User: The target is plastocyanin from Burkholderiaceae, and the binder is a nanobody modelled against a site made mostly of loops.

Target sequence: MSWHAANLRRRGGPRIGPAWLAGALLASVCFAATVDASASPRTYVVSIEGMRFDPPRLTVHRGDKVVWTNRDPFPHTVSASSHAFDSRSIAANASWTHVVRRSGSYPYLCRFHPTMQGTLTVQ

Starting nanobody: QLQLVESGGGLVQAGGSMRLSCAASGSISGYMMGWHRQAPGKQRELVAAIYKEHTHYDDSVKGRFTISRDNTKNTVYLQMNSLKVEDTAVYYCARVNAIDGGEDYWGQGTQVTVSS

In silico complex, binder last:
Amino acid sequence: MSWHAANLRRRGGPRIGPAWLAGALLASVCFAATVDASASPRTYVVSIEGMRFDPPRLTVHRGDKVVWTNRDPFPHTVSASSHAFDSRSIAANASWTHVVRRSGSYPYLCRFHPTMQGTLTVQ
Amino acid sequence: QLQLVESGGGLVQAGGSMRLSCAASGSISGYMMGWHRQAPGKQRELVAAIYKEHTHYDDSVKGRFTISRDNTKNTVYLQMNSLKVEDTAVYYCARVNAIDGGEDYWGQGTQVTVSS
């Protein structure tokens, strides 16, 4: 009985096959752009009360309006750390409206009370 | 230029009391006055505010701290009771101009240290 079948040599280690070259370059596909400009504008309200923004986090789309309504007896501001928007002083019982134009994440605070913080996310 | 000078800080044992004063060189009537604090390695935070007859307190100090003012002496006070080690910070007095474009004024701060 012969043992020669055991000498057919295995190839050690991973090898690059020809099939890999054809598929790799065709997979560089851009993700489909989402439609963002066709939605009807909406208006959102953020209440300012008890030294807080409510809601403290808000997601909107470009072209939407955001109205901050100050229900505190203290004046407040809505001031983005990026300087993308700044309401200046919003007196007690006053409101400030901002139309969002650029996608992004916008942390903001009250400059009079810097521990009052919120985030506006624009899609 | 308005000057704000804090006093009354120092060392106190936990559970003790301390009164801070903030003397202003000019009128504080009609302005928003506040006490802020900054602990080592932390951001400055609002502790208490007074505007007209209205007061506001940070949740961590409600029921323990009282802000008040005497407009005839141009002085703001912070009464601090039931002090905790976590209250250890530099305490700053501020006068905030509620009209944008006006100057805000800050004191130099007073150290409060609460030992266990």
């Amino acid at each position: 009985m012969s043992w020669h079948a055991a000498n057919l040599r295995r190839r050690g280690g991973p090898r690059i096959g020809p099939a890999w070259l054809a598929g790799a370059l065709l997979a560089s596909v851009c993700f489909a752009a989402t439609v963002d400009a066709s939605a009807s504008p909406r208006t959102y309200v953020v209440s300012i009360e008890g030294m807080r923004f409510d809601p403290p986090r808000l997601t909107v789309h470009r072209g939407d309006k955001v109205v901050w309504t100050n229900r505190d007896p203290f004046p407040h501001t809505v001031s983005a750390s990026s300087h993308a928007f700044d309401s200046r002083s919003i007196a007690a019982n006053a409101s400030w409206t901002h139309v969002v134009r650029r996608s992004g994440s916008y942390p903001y605070l009250c400059r009079f009370h810097p521990t009052m913080q919120g985030t506006l996310t624009v899609q | 230029q308005l000057q704000l000078v804090e006093s009354g800080g120092g060392l106190v044992q936990a559970g003790g009391s301390m009164r801070l004063s903030c003397a202003a060189s000019g009128s504080i009537s009609g302005y928003m006055m506040g006490w802020h604090r900054q602990a080592p390695g932390k951001q400055r935070e609002l502790v208490a505010a007074i505007y007209k007859e209205h007061t506001h307190y940070d949740d961590s100090v409600k029921g323990r701290f009282t802000i008040s003012r005497d407009n005839t002496k141009n002085t703001v006070y912070l009464q601090m009771n039931s002090l905790k080690v976590e209250d250890t910070a530099v305490y700053y007095c501020a006068r905030v101009n509620a009209i944008d474009g006006g100057e805000d004024y800050w004191g130099q701060g007073t150290q409060v240290t609460v030992s266990s």

How do the two meet?

Model: The target's Phe74 is surrounded by the nanobody's Met32 in CDR1 and Ala49, Tyr51, His54 and His56 in CDR2. Met32 also reaches target Pro75, Phe112 and His113, CDR3 touches Pro75 and Phe112, and framework Asp59 forms a salt bridge with target Arg52. Numbering is sequential along each chain, with no antibody scheme. All structures and effects here are computed predictions, untested by experiment.

User: What does changing the nanobody's His56 to Leu do?

Model: It is expected to reduce affinity relative to the starting design, which is the incumbent, or best so far. His56 rests against target Met51 and Phe74, while the Leu variant cannot be placed reliably. A hydrophobic side chain alone seems insufficient here.

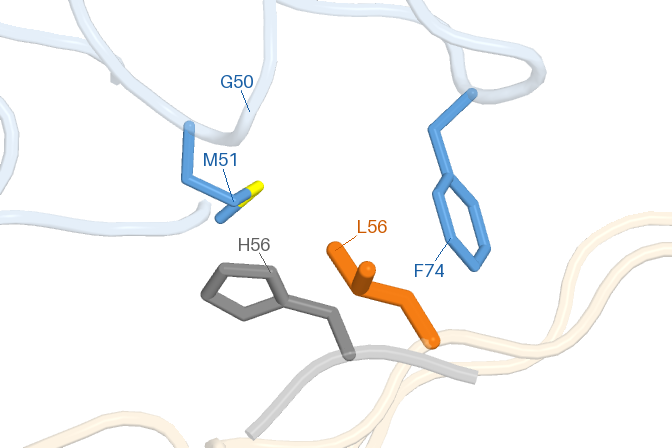
His56 to Leu, with the old side chain gray, the new one orange, and target Gly50, Met51 and Phe74 blue. These views use one predicted model apiece and draw its polar contacts as dashes; only those that persist from model to model count as bonds in the text.

User: And His56 to Ile?

Model: The predicted effect is strongly negative. The binding geometry is again uncertain, but both aliphatic replacements suggest that histidine's flat ring or its polarity suits the surface around target Met51 and Phe74.

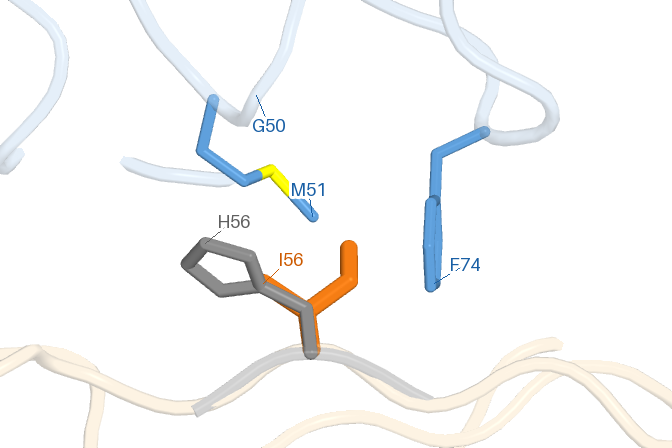
His56 to Ile, with target Gly50, Met51 and Phe74.

User: What about Asp100 to Asn, in CDR3?

Model: This mutation is expected to reduce affinity. Asp100 has no stable partner on the target, and the variant has no dependable placement, so the contacts leave the loss unexplained.

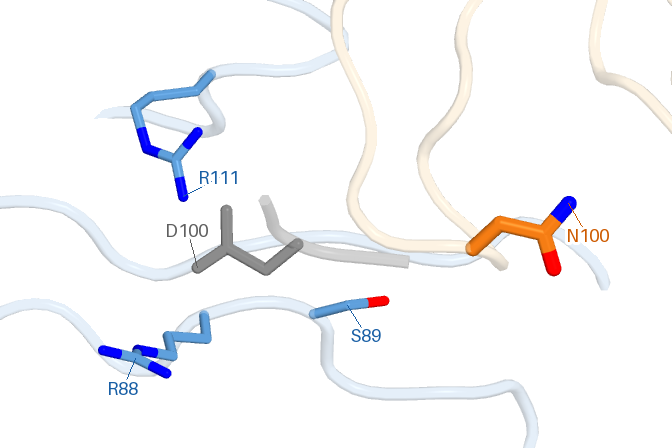
Asp100 to Asn, with target Arg88, Ser89 and Arg111.

User: How does Tyr51 to Glu fare in CDR2?

Model: A large drop in affinity is predicted. Tyr51 lies against target Phe74 and Pro75, whose rings are natural partners for an aromatic side chain. Where Glu settles is unclear, but a carboxylate probably covers this nonpolar patch poorly.

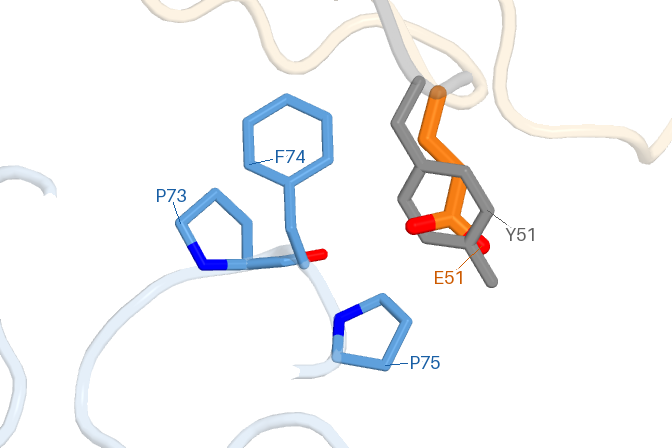
Tyr51 to Glu, beside target Pro73, Phe74 and Pro75.

User: What happens with Val96 to Trp, in CDR3?

Model: Predicted affinity is about the same, so the incumbent stays. Trp keeps valine's contact with target Phe112 and adds a hydrogen bond to that residue's backbone. The cost of accommodating the larger side chain may offset the new bond.

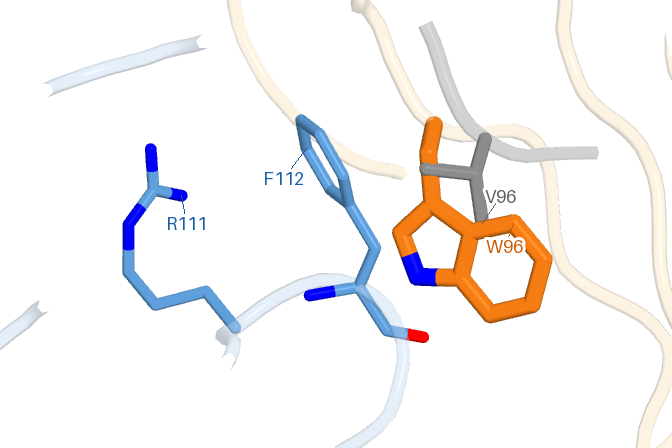
Val96 to Trp, with target Arg111 and Phe112.

User: And Ala49 to Gly, in CDR2?

Model: It is expected to reduce affinity sharply. Alanine's methyl group touches target Phe74, and without it no clear binding arrangement emerges. Glycine may both leave a gap and loosen the backbone.

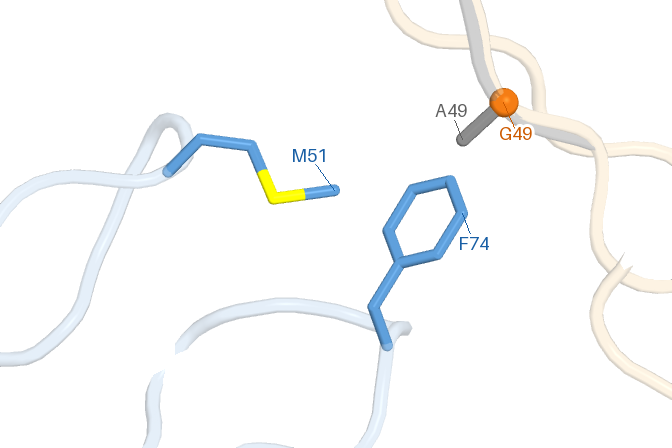
Ala49 to Gly, near target Met51 and Phe74.

User: What does Val96 to Tyr do?

Model: Its predicted effect is negative. Valine sits against target Phe112, whereas tyrosine's contacts cannot be assigned with confidence. Bulk alone is an unlikely cause, since the larger Trp is tolerated.

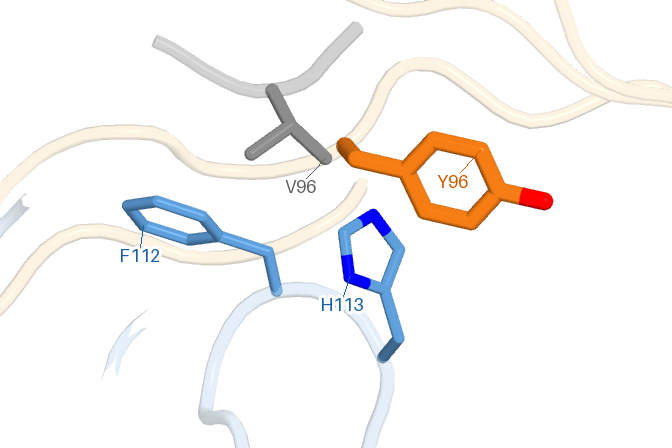
Val96 to Tyr, with target Phe112 and His113.

User: How about Met32 to Arg, in CDR1?

Model: Affinity is expected to fall steeply. Met32 lies among target Phe74, Pro75, Phe112 and His113, at the heart of the site. The variant's position is unresolved, but a long, positively charged side chain may be hard to fit among those rings.

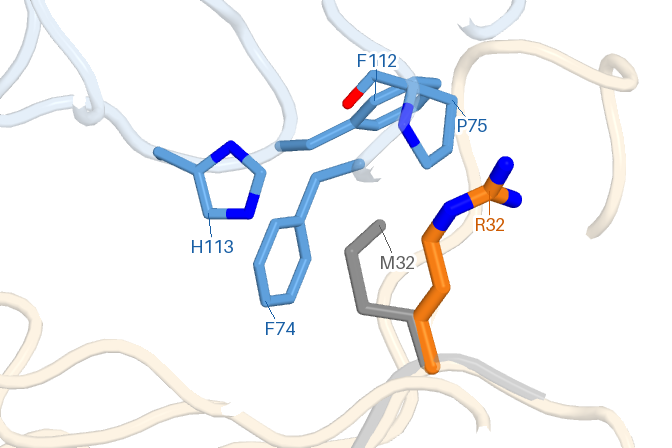
Met32 to Arg, with target Phe74, Pro75, Phe112 and His113.

User: And Asn97 to Ile, in CDR3?

Model: The predicted effect is negative. Asn97 only grazes target Phe112, and the variant yields no trustworthy complex, so the contacts say little. A branched, nonpolar residue might alter the loop's shape.

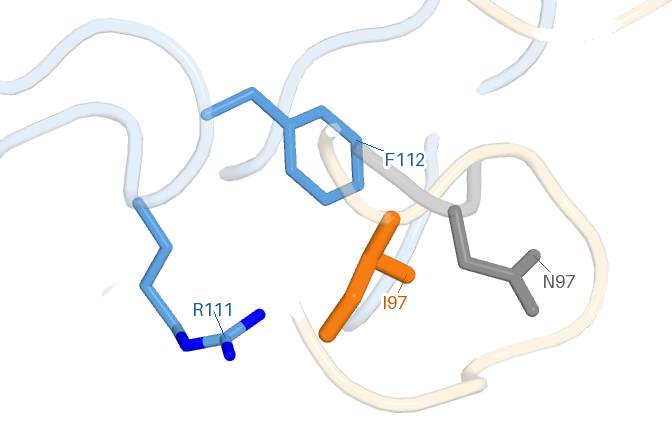
Asn97 to Ile, near target Arg111 and Phe112.

User: Next door, what about Ala98 to Thr?

Model: The predicted effect is roughly neutral, and the mutation is not kept. Ala98 touches target Pro75 and makes a backbone hydrogen bond to target Ser89. Thr retains Pro75 and reaches target Phe112 but loses the bond, which may be an even trade.

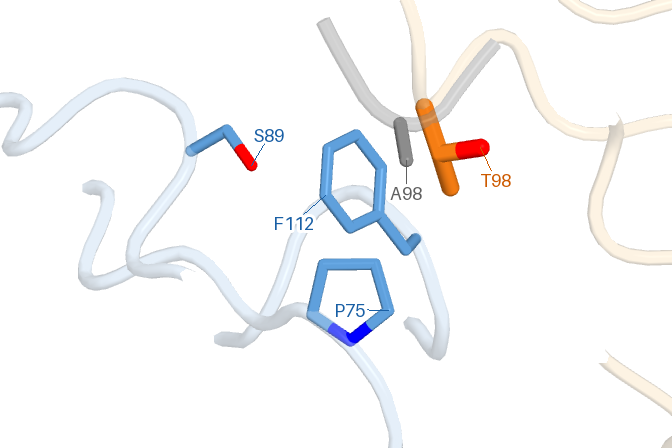
Ala98 to Thr, with target Pro75, Ser89 and Phe112.

User: What comes of Ala49 to Leu?

Model: It is expected to reduce affinity. Alanine's contact with target Phe74 gives way to an uncertain arrangement. Taken with the Gly variant, this suggests a space that a methyl group fills and leucine crowds.

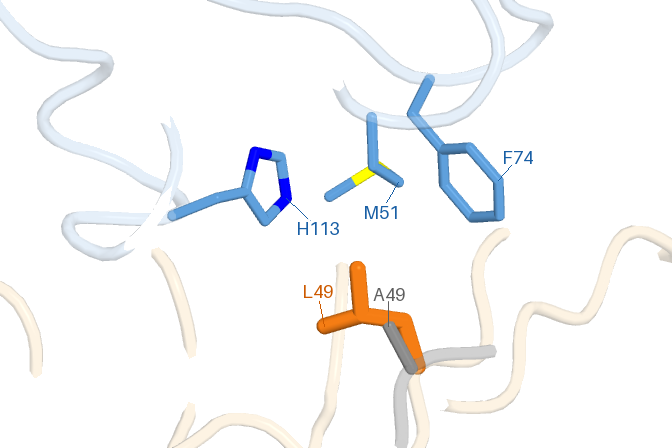
Ala49 to Leu, with target Met51, Phe74 and His113.

User: And Tyr51 to Ala?

Model: The predicted effect is strongly negative. No reliable placement emerges, and a methyl group is probably too short to replace tyrosine's ring against target Phe74 and Pro75.

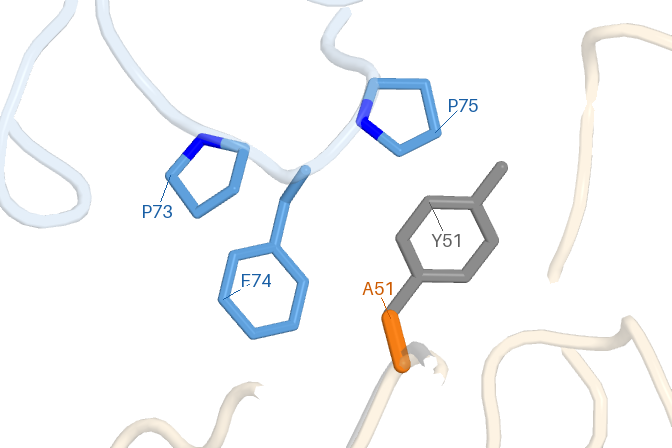
Tyr51 to Ala, with target Pro73, Phe74 and Pro75.

User: What about Tyr51 to Gly?

Model: This too is expected to reduce affinity greatly. Glycine removes the whole side chain that meets target Phe74 and Pro75, and the modelled complex is poorly defined.

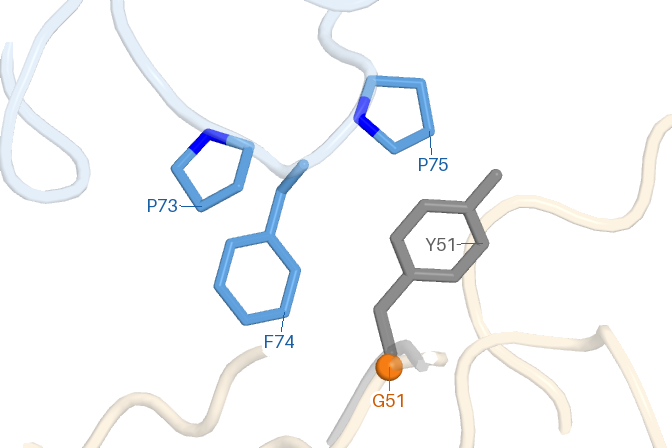
Tyr51 to Gly, near target Pro73, Phe74 and Pro75.

User: How does Tyr51 to Val compare with the incumbent?

Model: Predicted affinity is far lower, with the geometry again in doubt. Valine is hydrophobic but lacks tyrosine's reach and flat face. Together, Glu, Ala, Gly and Val suggest that target Phe74 and Pro75 favor a broad aromatic partner.

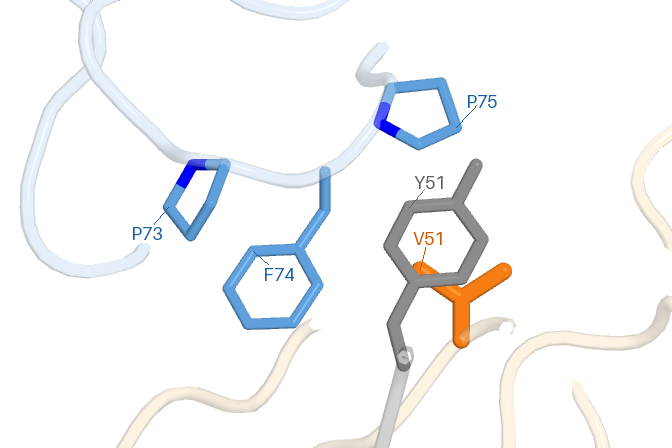
Tyr51 to Val, beside target Pro73, Phe74 and Pro75.

User: What does Asp100 to Lys do?

Model: Little change in affinity is expected, and the starting design remains the incumbent. Unlike the unengaged Asp, Lys rests on target His83, and binder Asn97 gains a backbone hydrogen bond to target Arg111. Meanwhile, binder Ala98 loses its hold on target Pro75 and Ser89, so gains and losses may cancel. Since charge reversal is tolerated, losing the negative charge cannot by itself explain the Asn variant.

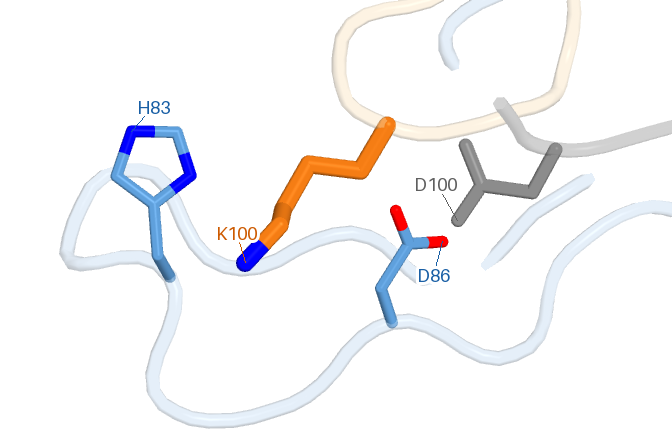
Asp100 to Lys, with target His83 and Asp86.

User: And Ala98 to His?

Model: It is expected to enhance affinity, and this variant becomes the incumbent. His98 keeps the contact with target Pro75, gives up the backbone hydrogen bond to Ser89 and reaches Phe112. Thr has the same partners without a predicted gain, so the difference may lie in how well a flat imidazole fits against those target rings.

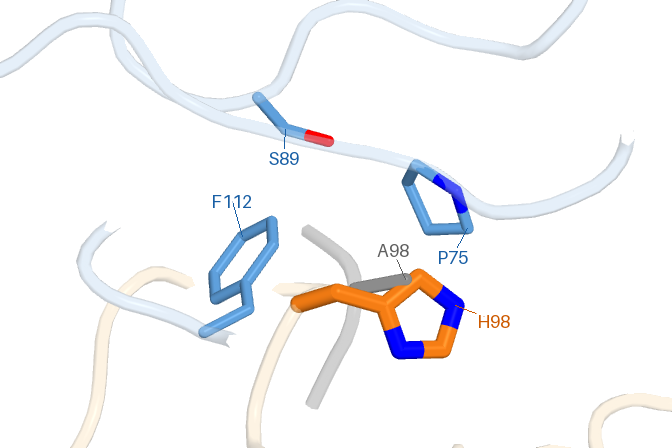
Ala98 to His, with target Pro75, Ser89 and Phe112.

User: With His98 in place, what about Met32 to Glu?

Model: The predicted effect is strongly positive, and Glu32 joins His98 in the incumbent. Glu still lies against target Phe74 and His113 and now hydrogen bonds to His113, while methionine's contacts with Pro75 and Phe112 disappear. Binder Asp100 also comes to touch target Arg88. A carboxylate is a good acceptor for a histidine's ring NH, which plausibly explains the gain and fits the opposite outcome with Arg, whose side chain is a donor. The Arg variant lacks His98, however, so the comparison is imperfect.

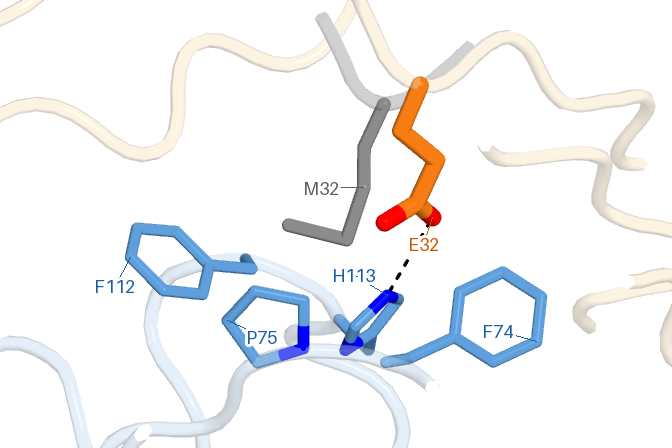
Met32 to Glu, with target Phe74, Pro75, Phe112 and His113.

User: On that background, what does Asp104 to Ile do in CDR3?

Model: This mutation is expected to enhance affinity and is carried forward too. Asp104 only brushes target Arg111, whereas Ile settles against target Phe112 and Pro114. A branched hydrocarbon probably suits these nonpolar rings better than a charged group, extending the interface along this target loop.

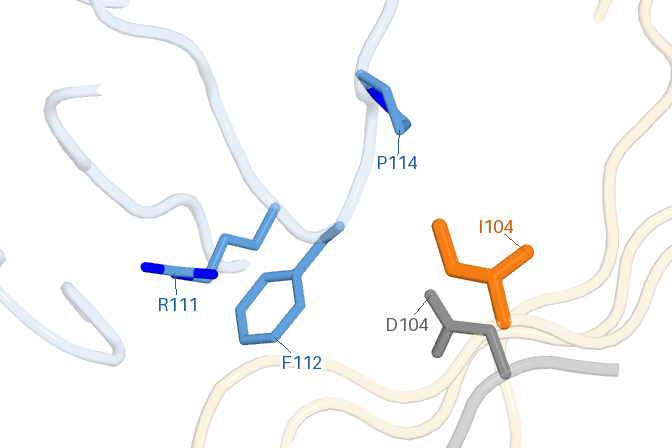
Asp104 to Ile, with target Arg111, Phe112 and Pro114.

User: What about Val96 to Tyr alongside Glu32, His98 and Ile104?

Model: The predicted effect is negative, so Val96 stays. Tyr contacts target His113 in place of Phe112. In addition, binder Ile104 loses target Phe112, and binder His54 loses target Phe74. Tyrosine therefore seems to disturb packing beyond its own position.

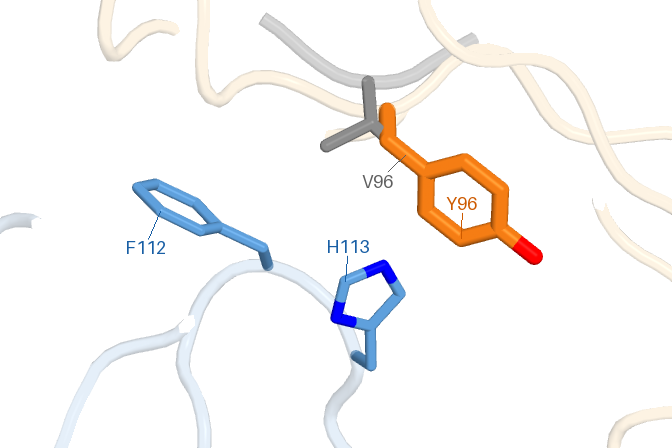
Val96 to Tyr, beside target Phe112 and His113.

User: Which design is best overall?

Model: The variant combining Met32 to Glu, Ala98 to His and Asp104 to Ile. Its predicted affinity is far above that of the start, and its interface is modelled with confidence.

Its sequence: QLQLVESGGGLVQAGGSMRLSCAASGSISGYEMGWHRQAPGKQRELVAAIYKEHTHYDDSVKGRFTISRDNTKNTVYLQMNSLKVEDTAVYYCARVNHIDGGEIYWGQGTQVTVSS

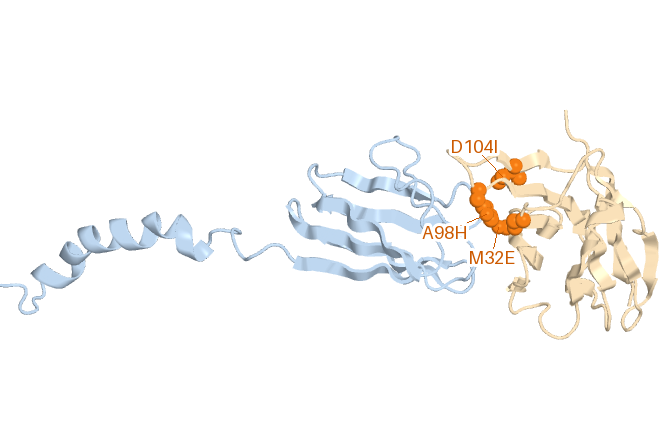
The whole final complex, with the target pale blue, the binder pale orange and the side chains that differ from the start as orange spheres.

User: What does this target want from a binder?

Model: The predictions favor a close fit around target Phe74. On the binder, that means a small Ala49, an aromatic Tyr51 that also covers target Pro75, and His56 lying against target Gly50, Met51 and Phe74. At binder position 32, they favor Glu, which hydrogen bonds to target His113. Around target Phe112, they favor Val96, a His98 ring that also reaches target Pro75, and a hydrophobic Ile104 that extends to target Pro114.

Binder His54 and Leu46 add packing, and Asp59 forms a salt bridge with target Arg52, though no variant probes their importance. Binder Asp100 pairs with target Arg88 in the best design, but Lys is tolerated there in the starting one.

The predictions argue against replacing Tyr51 with small or acidic residues, putting Leu or Ile at 56, shrinking Ala49 to Gly or enlarging it to Leu, and placing Arg at 32. They also disfavor Tyr at 96, Ile at 97 and Asn at 100. An added contact alone is no assurance of higher predicted affinity, as Trp at 96 shows.